The target was the 16S rRNA processing protein RimM from Mycobacterium tuberculosis: MIDADDLPPIDEPDTYYDHQLVGLMVQTATGEGVGVVTEVVHTAAGELLAVKRDSDEVLVPFVRAIVTSVSLDDGIVEIDPPHGLLNLE

The starting binder was a 122-residue nanobody: QVQLQESGGGSVQAGGSLKLSCAASGRTSSIYAMGWFRQAPGQDREFVATIINYVMTLYADSVKGRFTISRDNAKNTGYLQMNSLKPEDTAVYYCAATTRLPSKNSGYYQYWGQGTQVTVSS

The site consisted of RimM strands bearing hydrophobic V41, L48, V58 and L59 and acidic E39, D56 and E57, together with loop residues around A45 and L85. The nanobody's CDR2 covered the L48 and L59 patch, CDR3 ran along target residues 56 to 59 and reached L85, and CDR1 also touched L85. Numbering is sequential along each chain and follows no antibody scheme.

All structures and outcomes here were computed rather than measured, with each effect judged by comparing predicted interfaces. Each design was built on the current lead, initially the starting nanobody, and only improvements were carried forward.

## Design 1: S103R

S103R was evaluated for its effect on binding, and the prediction was strongly unfavorable. In CDR3, S103 had hydrogen-bonded to the backbone of target E57. With arginine there, the nanobody could not be placed reliably. A long side chain probably could not reproduce serine's close approach to the strand.

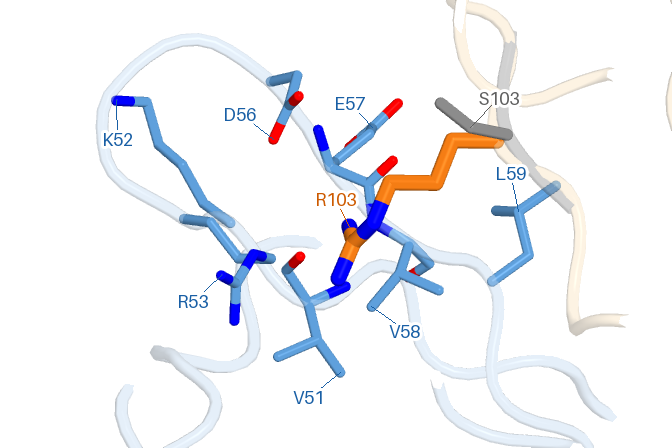
S103R is overlaid on the earlier pose near target D56, E57, V58 and L59, with the old side chain gray, the new one orange and target residues blue. In every panel, a dashed line is a polar contact in that particular model; the text follows the consensus of the predictions, so the two can differ.

## Design 2: T50F

Introducing T50F gave a steep decline in predicted binding. T50 in CDR2 had only grazed target L59, yet the phenylalanine variant had no dependable binding mode. That slight contact explains little, though a ring may have crowded the neighboring binder loops.

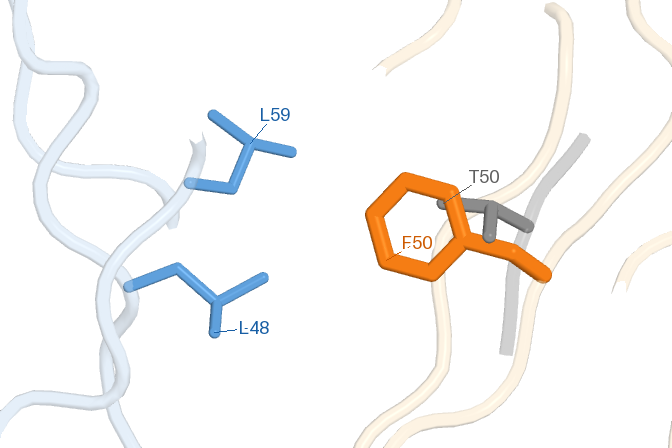
T50F is shown with target L48 and L59.

## Design 3: T50D

The same position received another edit, T50D, and the outcome was a large predicted loss of binding. No convincing complex emerged. Aspartate is about the size of threonine, so the cost here may have come from putting a charge beside the hydrophobic target L59. The current lead kept its small, neutral T50.

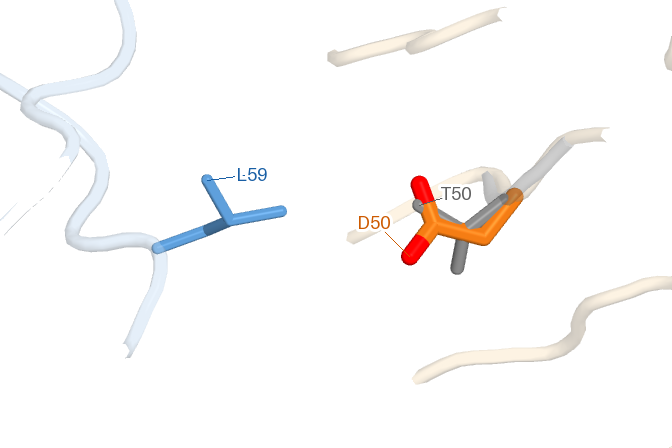
T50D is overlaid on the earlier pose beside target L59.

## Design 4: L101R

Relative to the current lead, L101R sharply reduced predicted binding. L101 in CDR3 had rested against target V58 and L85, with a main-chain hydrogen bond to the backbone of L85. Arginine left the binding geometry uncertain, plausibly because its charged tip was a poor match for these aliphatic neighbors.

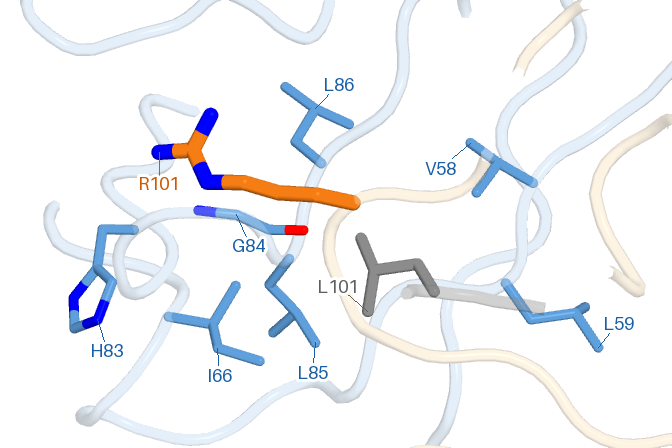
L101R is overlaid on the earlier pose among target V58, L59, L85 and L86.

## Design 5: Y32M/S103H

When introduced together, Y32M/S103H severely impaired modelled binding. The pair removed the CDR1 ring that lay against target L85 and the CDR3 serine that bonded to the backbone of target E57. The resulting complex was too uncertain to interpret, and the loss could not be assigned to either edit.

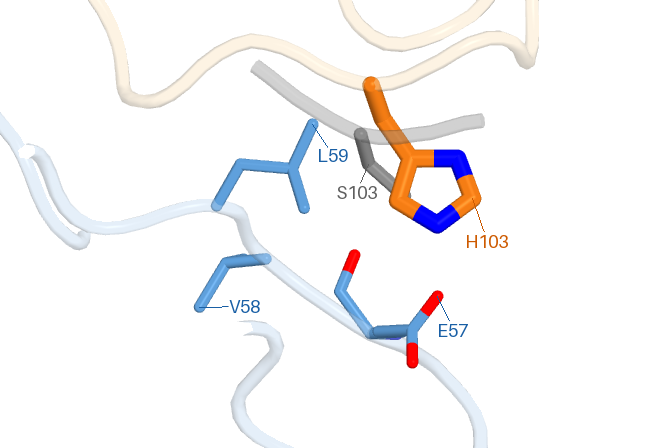
S103H is shown with target E57, V58 and L59.

## Design 6: Y32D/Y108N

Y32D/Y108N was assessed next, and the computed verdict was very unfavorable. Binder Y32 had contacted target L85, while Y108 in CDR3 had leaned on target D56 and V58 and hydrogen-bonded to D56. The variant found no well-defined position on RimM. Trading both rings for short polar groups presumably sacrificed hydrophobic coverage, though their separate effects were unresolved.

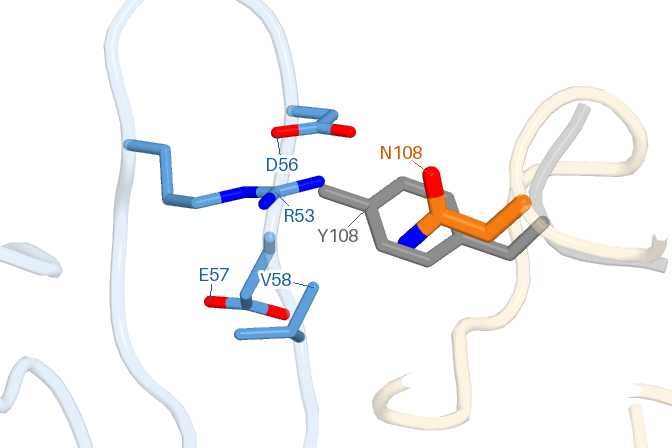
Y108N is shown with target R53, D56, E57 and V58.

## Design 7: Y32N

With Y32N alone came a large decline in predicted binding. The tyrosine that had met target L85 was gone, and the nanobody's placement became unreliable. This single edit suggested that the CDR1 contact mattered, asparagine probably being too short and polar to cover a leucine.

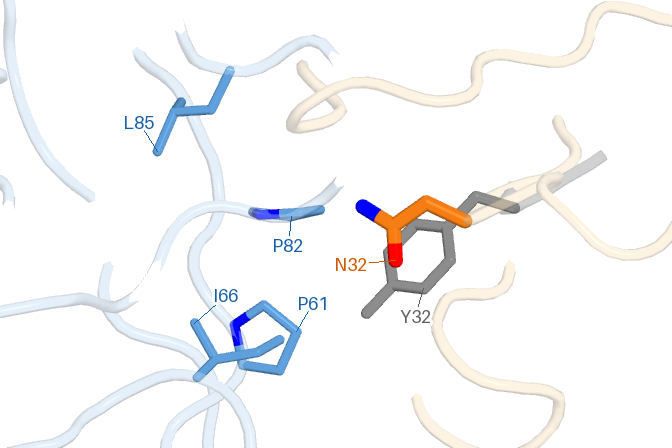
Y32N is shown with target P61, I66, P82 and L85.

## Design 8: L101V

The binder was given L101V, and modelled binding fell a long way, with no trustworthy arrangement of the complex. Valine remains hydrophobic but is shorter and branches closer to the backbone. Taken with the arginine result, this suggested that fitting against target V58 and L85 depended on leucine's reach and shape as well as its nonpolar character.

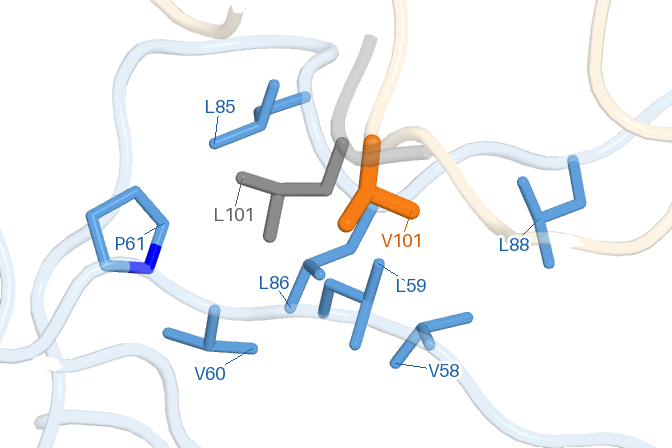
L101V is shown with target V58, V60, L85 and L86.

## Design 9: S103V

Compared with the current lead, S103V greatly weakened predicted binding. Valine has no hydroxyl to offer the backbone of target E57, and the variant could not be positioned with any certainty. Arginine, histidine in a paired edit, and now valine had all fared poorly, consistent with a need for a small hydrogen-bonding side chain. The starting nanobody remained the current lead.

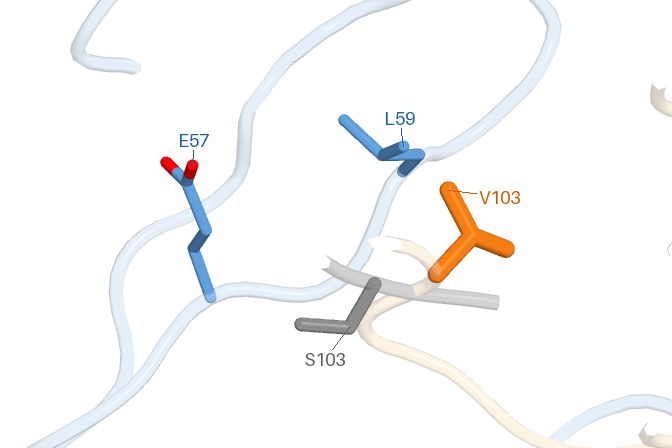
S103V is overlaid on the earlier pose beside target E57 and L59.

## Design 10: M56F

When introduced into CDR2, M56F improved predicted binding. Methionine had lain across target A45, G46, L48 and P61. Phenylalanine preserved those contacts and also reached target V63, although that contact did not persist in later leads. A broad, rigid ring probably covered this nonpolar patch better than a flexible chain did. This design became the current lead.

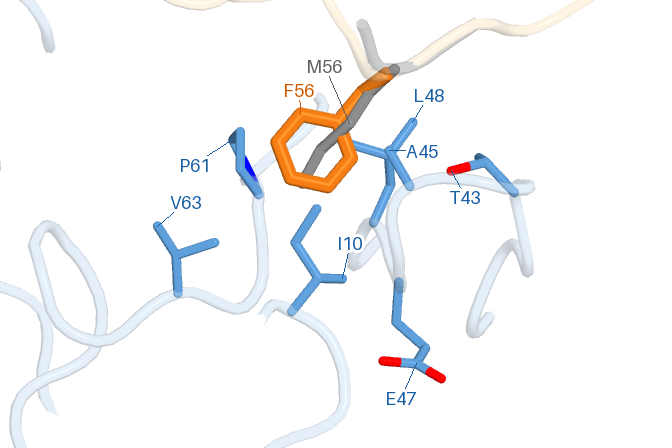
M56F is shown with target A45, L48, P61 and V63.

## Design 11: T57S/K104R

T57S/K104R was evaluated on the new lead, and the prediction was favorable. In CDR2, residue 57 only brushed target T43, whether threonine or serine. In CDR3, K104 had made a glancing contact with target L59, whereas R104 formed salt bridges with target E39 and E57 and a backbone hydrogen bond to E57. Meanwhile, binder Y108 lost its hydrogen bond to target D56.

Arginine's broad guanidinium group is well suited to bridging carboxylates and offers a plausible explanation, but neither edit was tested alone. Both were carried forward.

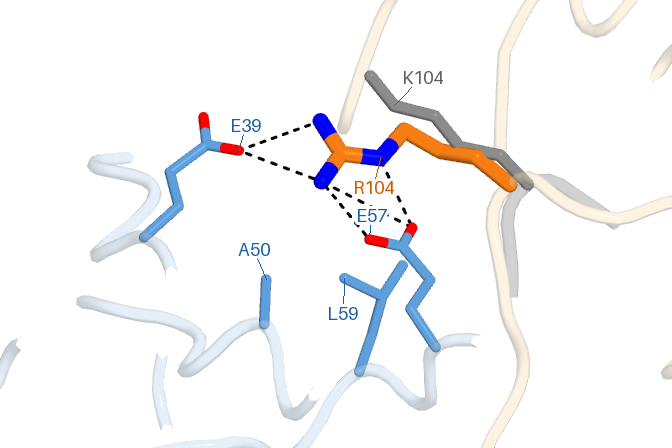
K104R is shown with target E39, A50, E57 and L59.

## Design 12: I52F

Introducing I52F produced a large drop in computed binding. I52 in CDR2 had nestled against target L48 and L59. The ring still touched L48 but exchanged L59 for P61. In CDR3, L101 lost a contact it had by then acquired with target V60, and Y108 lost its contact with target D56. The extra bulk may have shifted how the whole nanobody sat, and I52 was retained.

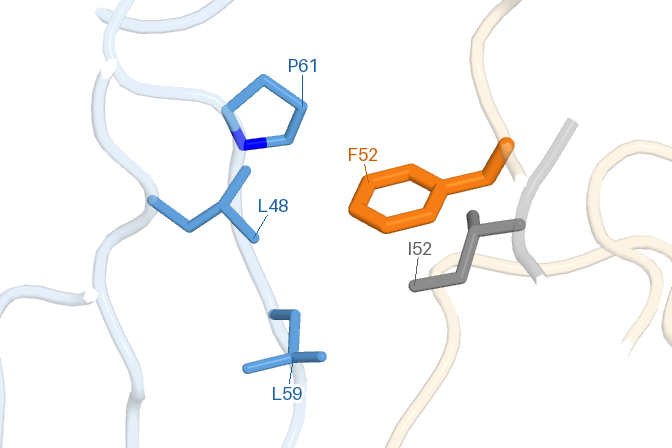
I52F is shown with target L48, L59 and P61.

## Design 13: F56H

Another CDR2 edit was made, F56H, and the outcome was a decline in predicted binding. Histidine touched the same target residues as phenylalanine, namely A45, G46, L48 and P61, although binder L101 lost contact with target V60. The local contacts therefore did not explain the result. A smaller, more polar ring probably suited this hydrophobic surface less well, and F56 stayed.

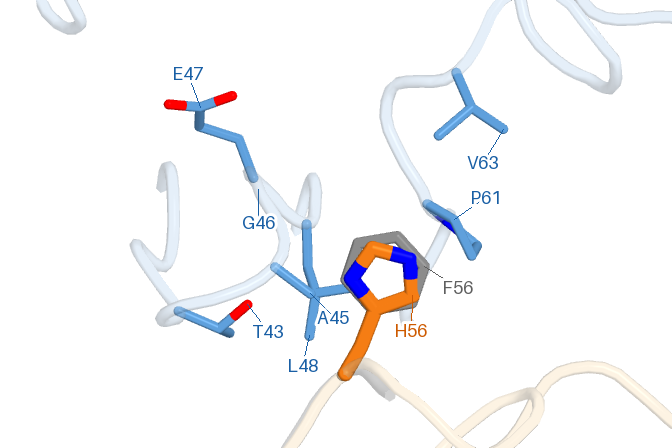
F56H is shown with target A45, G46, L48 and P61.

## Design 14: R100W

Against the current lead, R100W reduced modelled binding severely. R100 in CDR3 had lain along target L85 and N87. Tryptophan kept L85 but left N87 for target P81, P82 and G84. Binder Y32 moved from target L85 to P61 and P82, and binder F56 reached target V63. Binder L58 lost target V41, and L101 lost its main-chain hydrogen bond to target L85.

The new contacts apparently could not compensate for disturbing the hold around L85, and the edit was dropped.

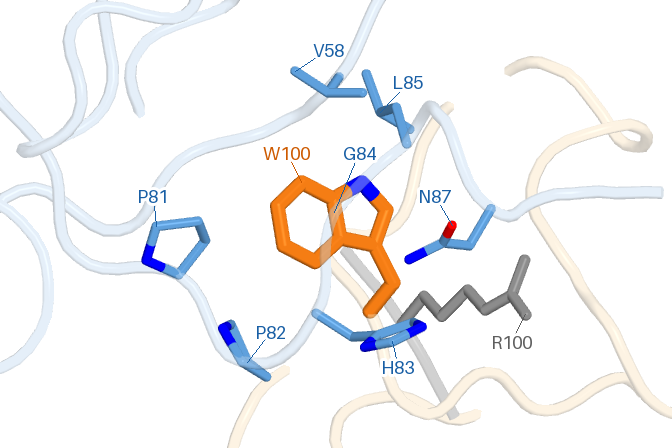
R100W is shown with target P81, P82, G84, L85 and N87.

## Design 15: L58R/L101S

When placed in the binder, L58R/L101S greatly impaired predicted binding. L58 in CDR2 had covered target V41 and L59, while L101 in the current lead sat among target V58, V60, L85 and L86. The variant yielded no credible complex. Charged and polar replacements probably undermined these hydrophobic patches. Since other edits at 101 had been very costly alone, the effect of L58R remained unknown.

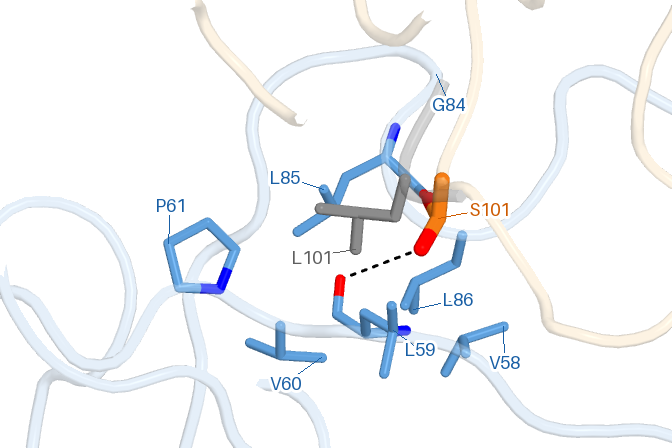
L101S is shown with target V58, V60, L85 and L86.

## Design 16: Y108R

Y108R was assessed for its effect on binding, and the computed result was favorable. The CDR3 tyrosine had still rested against target D56 and V58. Arginine kept V58 and hydrogen-bonded to the backbone of target L86 and N87. Elsewhere, binder L58 gained contact with target L48, R100 bonded to the backbone of target N87, and S103 gained a hydrogen bond to target E57, while L101 lost target V60.

Arginine's long stem probably preserved nonpolar contact while its tip reached the loop's carbonyls, a combination the short asparagine tried earlier was unlikely to offer. The edit was kept.

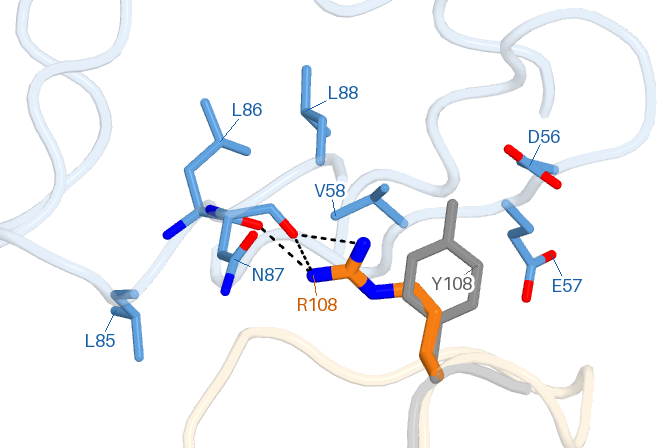
Y108R is shown with target D56, V58, L86 and N87.

## The resulting nanobody

The best design overall carried M56F/T57S/K104R/Y108R. Its interface was confidently modelled, and its predicted binding was far better than that of the start.

Its sequence was: QVQLQESGGGSVQAGGSLKLSCAASGRTSSIYAMGWFRQAPGQDREFVATIINYVFSLYADSVKGRFTISRDNAKNTGYLQMNSLKPEDTAVYYCAATTRLPSRNSGRYQYWGQGTQVTVSS

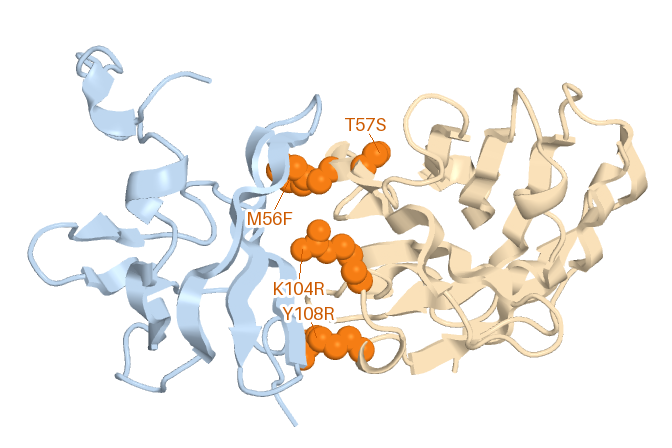
The whole final complex shows the target in pale blue and the binder in pale orange, with side chains that differ from the start as orange spheres.

## What RimM asked of a binder

The predictions favored a CDR3 held by main-chain hydrogen bonds, from L101 to target L85 and from P102 to target L59. They preferred leucine at binder position 101 and a small hydroxyl-bearing serine at 103. Arginine suited positions where it had specific partners: 100 against target L85 and N87, 108 reaching the backbone of target L86 and N87, and 104, tested only alongside T57S, bridging target E39 and E57.

On the hydrophobic surface, they favored binder Y32 against target L85, a nonpolar ring at binder position 56 over target A45, G46, L48 and P61, and the aliphatic I52 against target L48 and L59. Binder L58 also contributed contacts there, though it was never varied alone.

The predictions argued against bulk or negative charge at binder position 50, large rings at 52 and 100, polar replacements at 32 and 56, a shorter or charged residue at 101, and larger side chains at 103. They favored added contacts where the existing hold on target E57 to L59 and on L85 was preserved.